Engineer: The target is a putative anti-sigma-B factor antagonist from Legionella: MTDFVFEPAERMTFATVDADRKRLSSFYRSAAQQGSITINLEKVQHCDSAGLALLIEAKRLARQFNRTCKITGMSRQLAALAEFCRVSNLLAND

The starting nanobody, numbered sequentially like the target, is: QVQLVESGGGLVQAGGSLRLSCAASGRTSSIKAMGWFRQAQGKEREFVATIIWDYGDLYYTNSVKGRFTISRDDATNTVYLQMNSLKPEDTAIYYCAAILEGDEPKAHDPNNYDYWGQGTQVTVSS

Folding the sequences together gives this model.
Amino acid sequence: MTDFVFEPAERMTFATVDADRKRLSSFYRSAAQQGSITINLEKVQHCDSAGLALLIEAKRLARQFNRTCKITGMSRQLAALAEFCRVSNLLAND
Amino acid sequence: QVQLVESGGGLVQAGGSLRLSCAASGRTSSIKAMGWFRQAQGKEREFVATIIWDYGDLYYTNSVKGRFTISRDDATNTVYLQMNSLKPEDTAIYYCAAILEGDEPKAHDPNNYDYWGQGTQVTVSS
């Protein structure tokens, strides 16, 4: 079994997240048997509401497939955006 | 038509470091992703790390997170794998691979890669 780490580049915005959504969906569908994913946000410097939606969707997909999704490396700015948008609890690691 | 040439492999003591390089030549403008796989003797080829060419997103297998870093040099179409804190378990032939026609979302799947290098041996002694 192989755990997988996804480390998005500098931007998680409307312009970039569609490809990331497809990759996460494909991973969970093909790896539903064995894998989990960690999303490491340490490089992210620009995130909008589409970026937050991607992270929420990643958590939702993990639950749908009875798998684990961990979010790490969240910057203070990104955490503040999540709190402002009232989604901090949805992004919390279990 | 893309050619991939690896370099930088060798013998190193446990705890040491190596830097692998993979230079791409030919019709490189169509490259969507480049990455590294490894195959230990008697084992199946396994995913190590991949960088998505246009946006720079990275994927790693968890066992190398924090020890290996993948990077690229746009000017030379070269991908690097910096391997630190090497363990005997990292001993393998390391292959560079590229996606041109394949599906980026499946960058962890070796069957999705269109071109492969010849491999470079990395041996970590205890």

Analyst: The structures and binding outcomes here are all computed, not measured.

Engineer: Does I52L+D57K+K106L improve binding, or is it a liability?

Analyst: It's a large predicted liability, with no reliable pose. In the starting design, our baseline, CDR2's I52 rests against target R23, D57 forms a salt bridge with that arginine, and CDR3's K106 grazes target S26. Lysine at 57 could turn attraction into repulsion, though its effect isn't isolated.

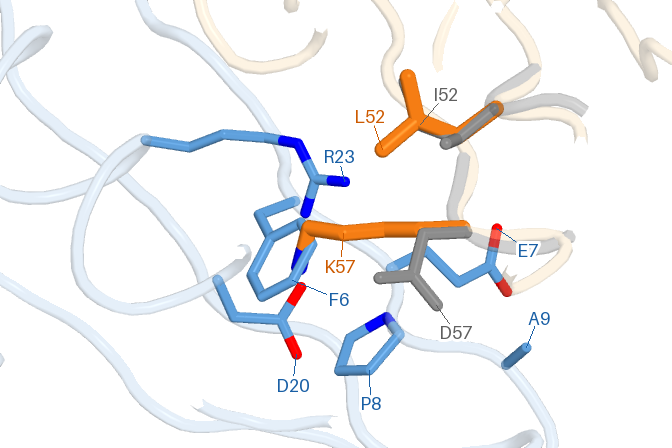
D57K and I52L overlaid on the baseline pose near target F6, D20 and R23, with old side chains gray, new ones orange and target residues blue. In every panel, a dashed line is a polar contact in that particular model; a bond that most other predictions lack is treated as absent in the text.

Engineer: Is the H108F variant a stronger binder than the baseline, or a weaker one?

Analyst: A stronger one, as predicted, so it becomes the baseline. In CDR3, H108 lies against target F4, while phenylalanine reaches both F4 and F27. A nonpolar ring probably suits this aromatic patch better than polar histidine.

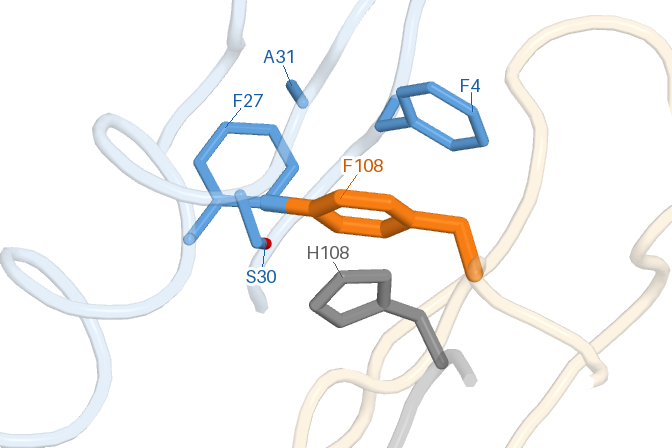
H108F beside target F4 and F27.

Engineer: Does Y59K strengthen the binder's hold?

Analyst: No, predicted binding gets far weaker, and the model cannot place the binder confidently. CDR2's Y59 packs against target F6 and R23. Lysine likely fails to replace the ring's broad surface, and would bring positive charge toward the arginine.

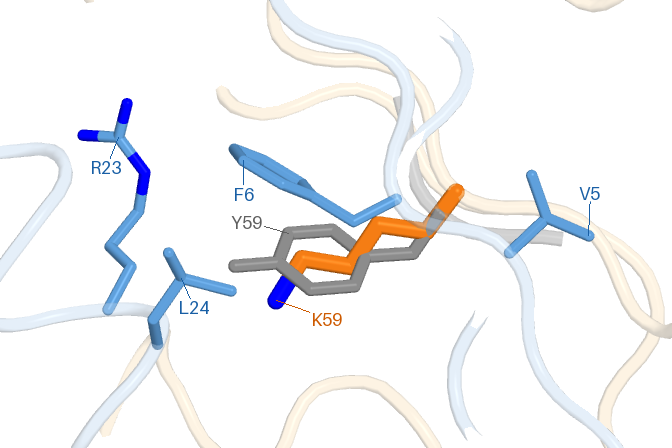
Y59K overlaid on the baseline pose near target F6 and R23.

Engineer: Judge P105V+K106L: does binding drop?

Analyst: Yes, it drops in the prediction. In CDR3, valine keeps proline's contact with target R23 and adds K22, while position 106 still only brushes S26. The contacts don't explain the loss, though proline's rigidity may help shape the loop.

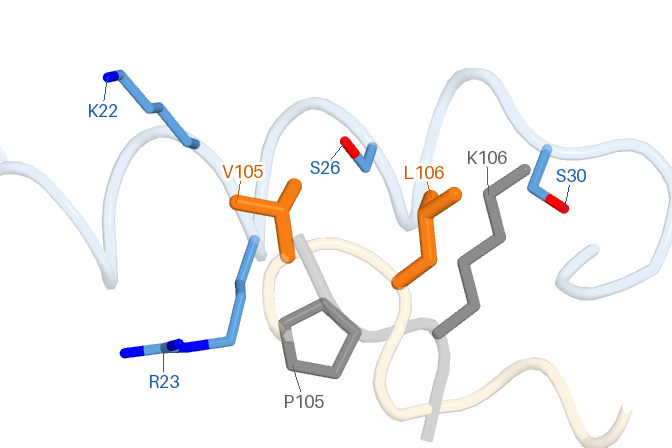
P105V and K106L near target K22, R23 and S26.

Engineer: Where does L58F+K106G belong: stronger binder, weaker binder, or no change?

Analyst: Much weaker by prediction, without a dependable pose. CDR2's L58 packs on target E7, and their backbones hydrogen-bond, whereas K106 hardly meets the target. A bulky ring might disturb that pairing, or glycine might loosen CDR3.

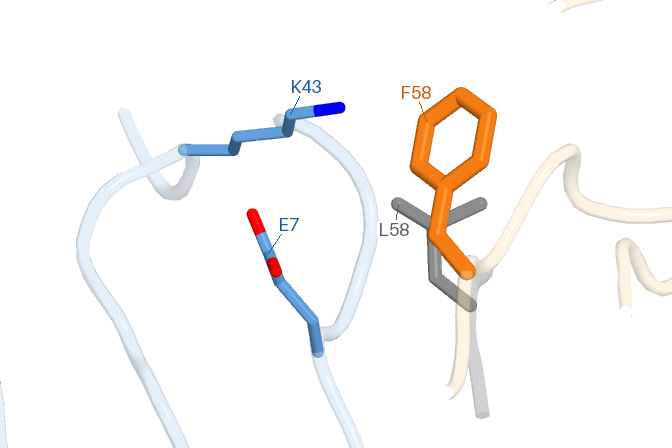
L58F overlaid on the baseline pose near target E7 and K43.

Engineer: Is Y55D+D57S an improvement or a liability?

Analyst: A predicted improvement, and the new baseline. In CDR2, Y55 only skims target A9, but D55 packs there and forms a salt bridge with target R23. S57 trades its predecessor's salt bridge for a hydrogen bond to R23, keeping the bond to A9's backbone. The acid effectively moves from 57 to 55, still uncomfortably near target D20. Binder F108 also gains target Q33, so credit is hard to assign.

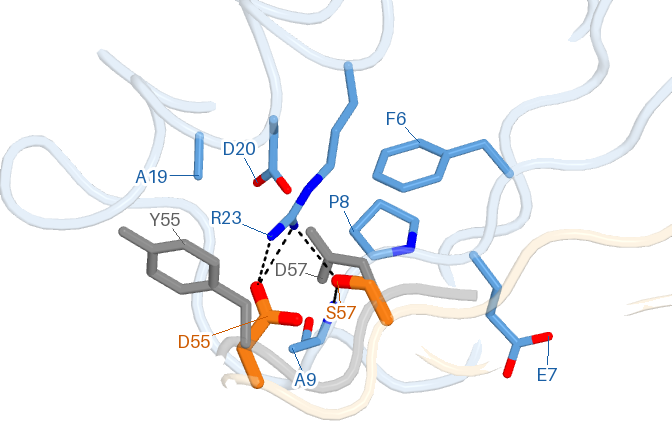
D57S and Y55D near target A9, D20 and R23.

Engineer: Which better describes L58R+E104F, stronger or weaker?

Analyst: Weaker, the model predicts. R58 retains the backbone bond to target E7 but loses leucine's packing. In CDR3, F104 merely rests on target R23 where glutamate formed a salt bridge, and binder S57 loses its bond to R23 too. Giving up those polar partners is a plausible cost.

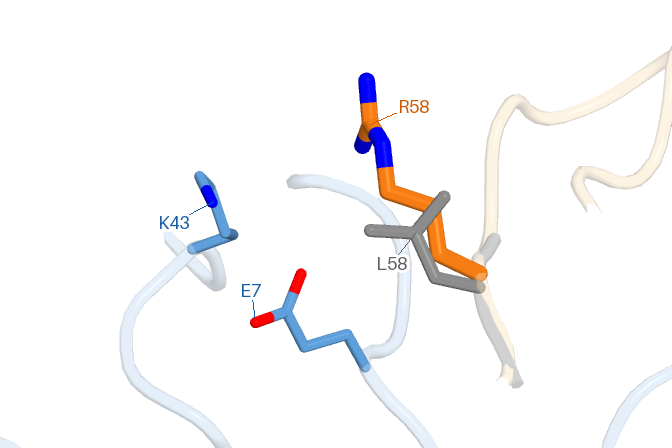
L58R near target E7 and K43.

Engineer: Does Y59D+P105Y tighten the hold on the target?

Analyst: No, the predicted hold is far weaker, and no convincing pose emerges. The binder gives up Y59's ring against target F6 and R23, along with the proline that packs on R23 and bonds to target S26 through its backbone. Either loss could matter.

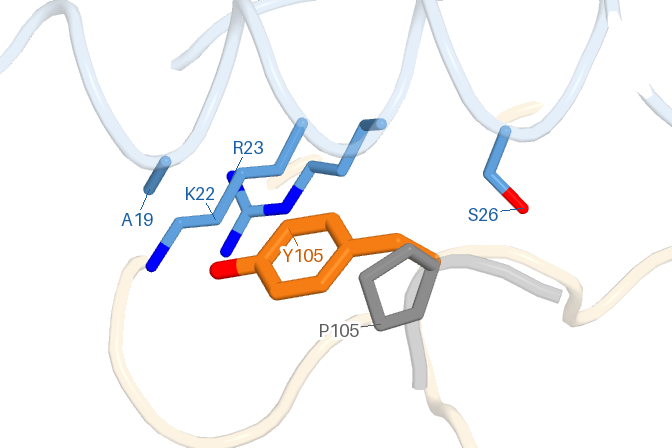
P105Y overlaid on the baseline pose near target K22, R23 and S26.

Engineer: With S57T+L58I, does binding drop?

Analyst: Yes, it's predicted to drop. T57 still hydrogen-bonds to target R23 and now packs on it, but loses the bond to target A9's backbone. I58 keeps its backbone pairing with target E7 without the packing. Both new side chains branch close to the backbone, which may fit this stretch poorly.

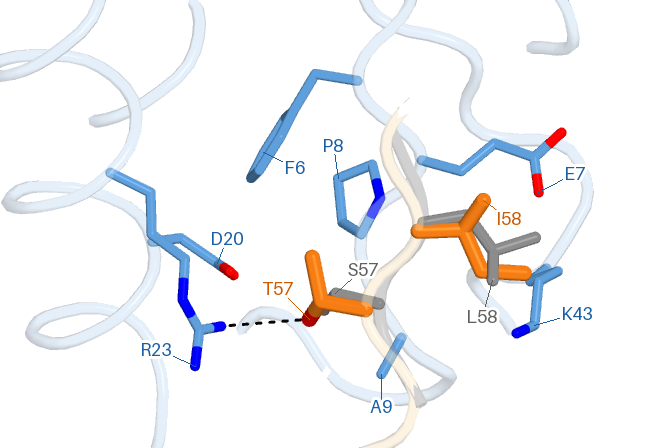
S57T and L58I near target F6, E7, A9 and R23.

Engineer: Sort D55R+F108W: stronger, weaker, or no change?

Analyst: Far weaker in the model. R55 gains a salt bridge with target D20 and a bond to target T16's backbone, but puts positive charge beside target R23, formerly aspartate's partner. Binder S57 loses its R23 bond, and W108 keeps target F4 and F27 but loses Q33. Satisfying D20 at R23's expense may be a poor trade.

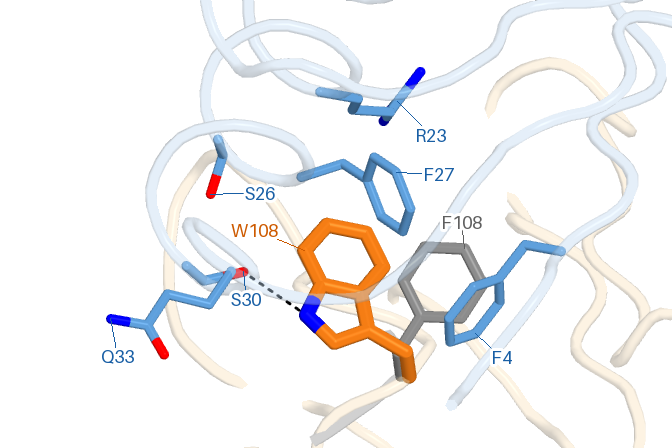
F108W near target F4, F27 and Q33.

Engineer: Does G56N+Y59D improve binding, or is it a liability?

Analyst: It's a severe predicted liability, leaving the pose uncertain. CDR2's G56 has a backbone hydrogen bond to target K43, which asparagine might disturb. Y59's ring is also gone again, and aspartate cannot supply comparable packing against target F6.

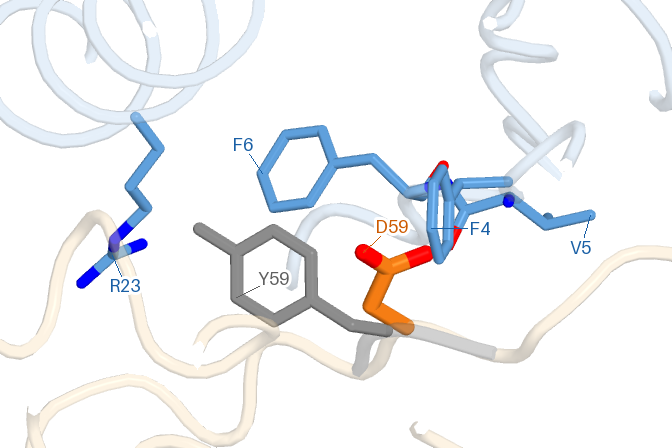
Y59D overlaid on the baseline pose near target F6 and R23.

Engineer: Is S57G+F108W a stronger binder or a weaker one?

Analyst: A weaker one, by prediction. G57 loses serine's packing on target F6 and its bonds to target A9 and R23. W108 still meets target F4 and F27, exchanging Q33 for S26. The lost serine contacts could explain it, though tryptophan is never tested alone.

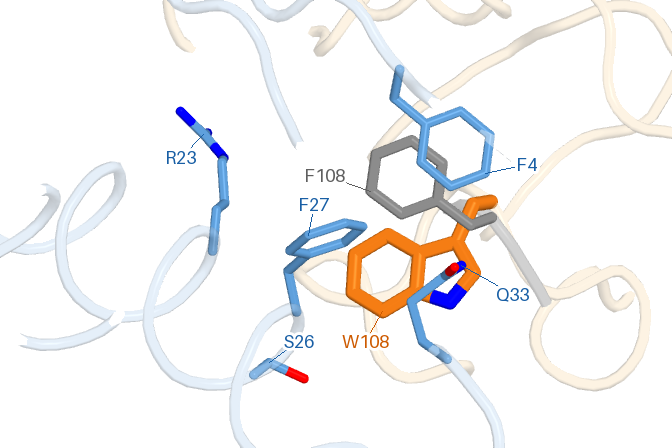
F108W near target F4, S26, F27 and Q33.

Engineer: Does S57D+L58R strengthen binding?

Analyst: No, predicted binding stays roughly where it was, and the baseline stands. D57 regains the salt bridge with target R23 and packing on target P8, but sits near negatively charged target D20. R58 keeps only the backbone bond to target E7. Gains and losses may cancel.

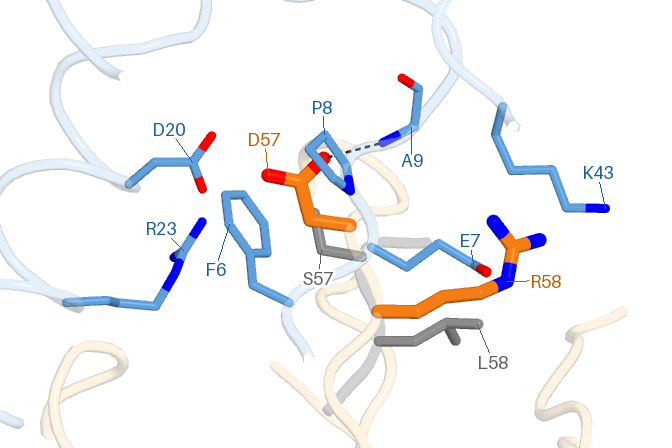
S57D and L58R near target E7, P8, D20 and R23.

Engineer: Judge L58K+E104D+K106N: does binding drop?

Analyst: No, predicted binding climbs, and all three substitutions carry forward. The shorter D104 keeps the salt bridge with target R23 and adds packing on target A19 and K22. N106 settles against target S26 and F27, binder D103 pairs with K22, and binder F108 reaches target I37.

CDR2 gives up some ground. K58 keeps its backbone bond to target E7 but loses the packing and nears the positive target K43. D55 and S57 lose their links to R23, and S57 leaves target F6. A closer CDR3 fit seemingly outweighs that, though no substitution is isolated.

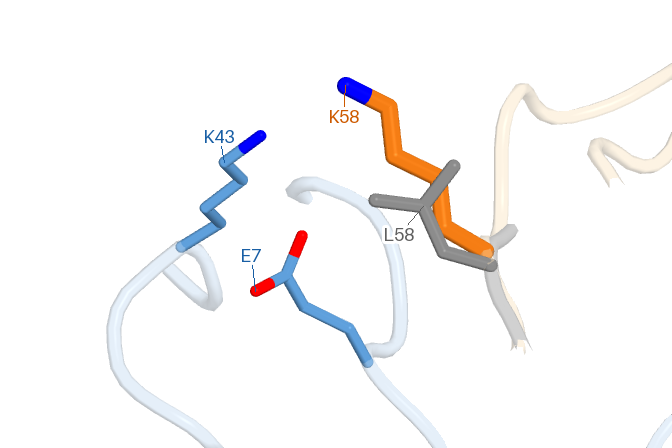
L58K near target E7 and K43.

Engineer: Which bin takes I52T+Y59H: stronger, weaker, or no change?

Analyst: Much weaker, as modelled, with no trustworthy pose. I52 and Y59 both pack against target R23, and Y59 also against F6. Smaller, more polar replacements probably cover these poorly, even though histidine keeps a ring.

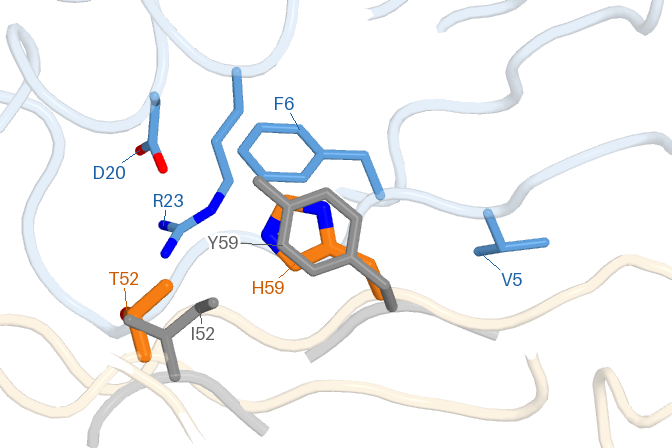
Y59H and I52T near target F6, D20 and R23.

Engineer: Is G56I an improvement or a liability?

Analyst: A predicted liability. Glycine and isoleucine alike only graze target A9, so contacts don't account for it. The CDR2 turn may need a backbone shape that glycine adopts more easily.

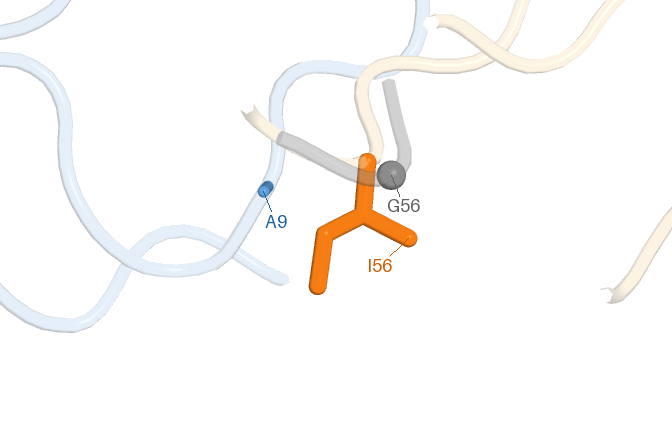
G56I near target A9.

Engineer: Which better describes D55N+D114N, stronger or weaker?

Analyst: Stronger in the prediction, making it the baseline. D55 sits near the like charge of target D20, whereas neutral N55 hydrogen-bonds to D20 and to target T16's backbone. Binder S57 and Y59 now bond to D20 too, and P105's backbone bonds to target R23. Relieved repulsion is a likely explanation. CDR3's position 114 has no lasting target contact before or after, but could contribute indirectly.

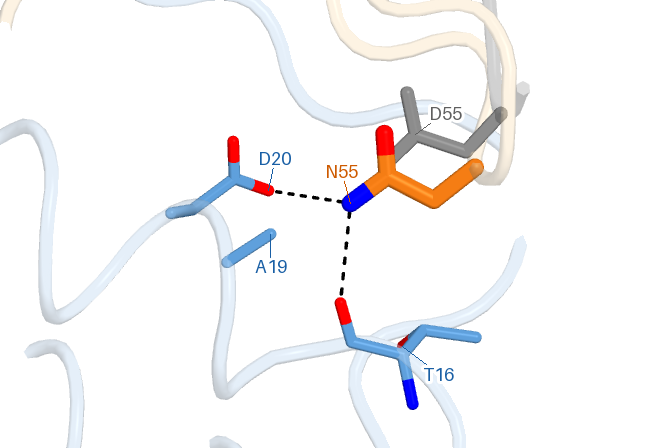
D55N near target T16, A19 and D20.

Engineer: Which design is best overall?

Analyst: That one, Y55N+D57S+L58K+E104D+K106N+H108F+D114N, has a confidently modelled interface and is predicted to bind far better than the start: QVQLVESGGGLVQAGGSLRLSCAASGRTSSIKAMGWFRQAQGKEREFVATIIWDNGSKYYTNSVKGRFTISRDDATNTVYLQMNSLKPEDTAIYYCAAILEGDDPNAFDPNNYNYWGQGTQVTVSS

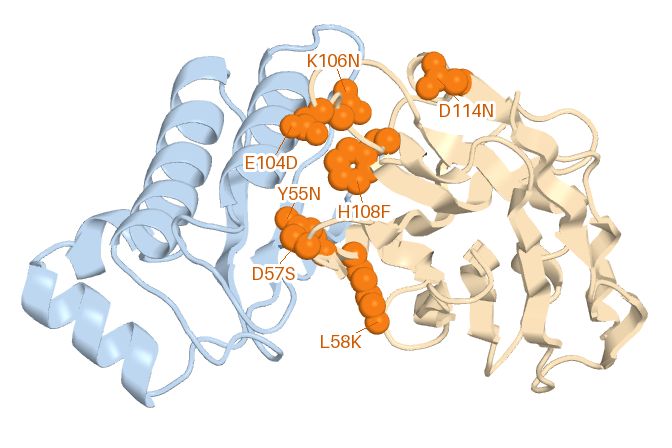
The final complex, with the target pale blue, the binder pale orange and side chains that differ from the start as orange spheres.

Engineer: What does this target want from a binder?

Analyst: The predictions favor backbone pairing along the target's edge, with binder K58, Y60 and N62 bonding to target E7, V5 and D3. They favor aromatic cover too: tyrosine at 59 against target F6 and R23, phenylalanine at 108 against target F4, F27 and I37, and framework F47 against F4.

On the target's helix, K22 and R23 suit acids at binder 103 and 104, with I52 and P105 also meeting R23. Target S26 and F27 accommodate asparagine at 106. Target D20 appears to prefer neutral hydrogen-bond donors, such as asparagine at 55 and serine at 57.

The predictions argue against replacing binder Y59 or putting a bulky branched residue at 56. With less certainty, since those substitutions come in combinations, they also disfavor positive charge at 55 or 57, tryptophan at 108, and giving up the acid at 104 or the proline at 105.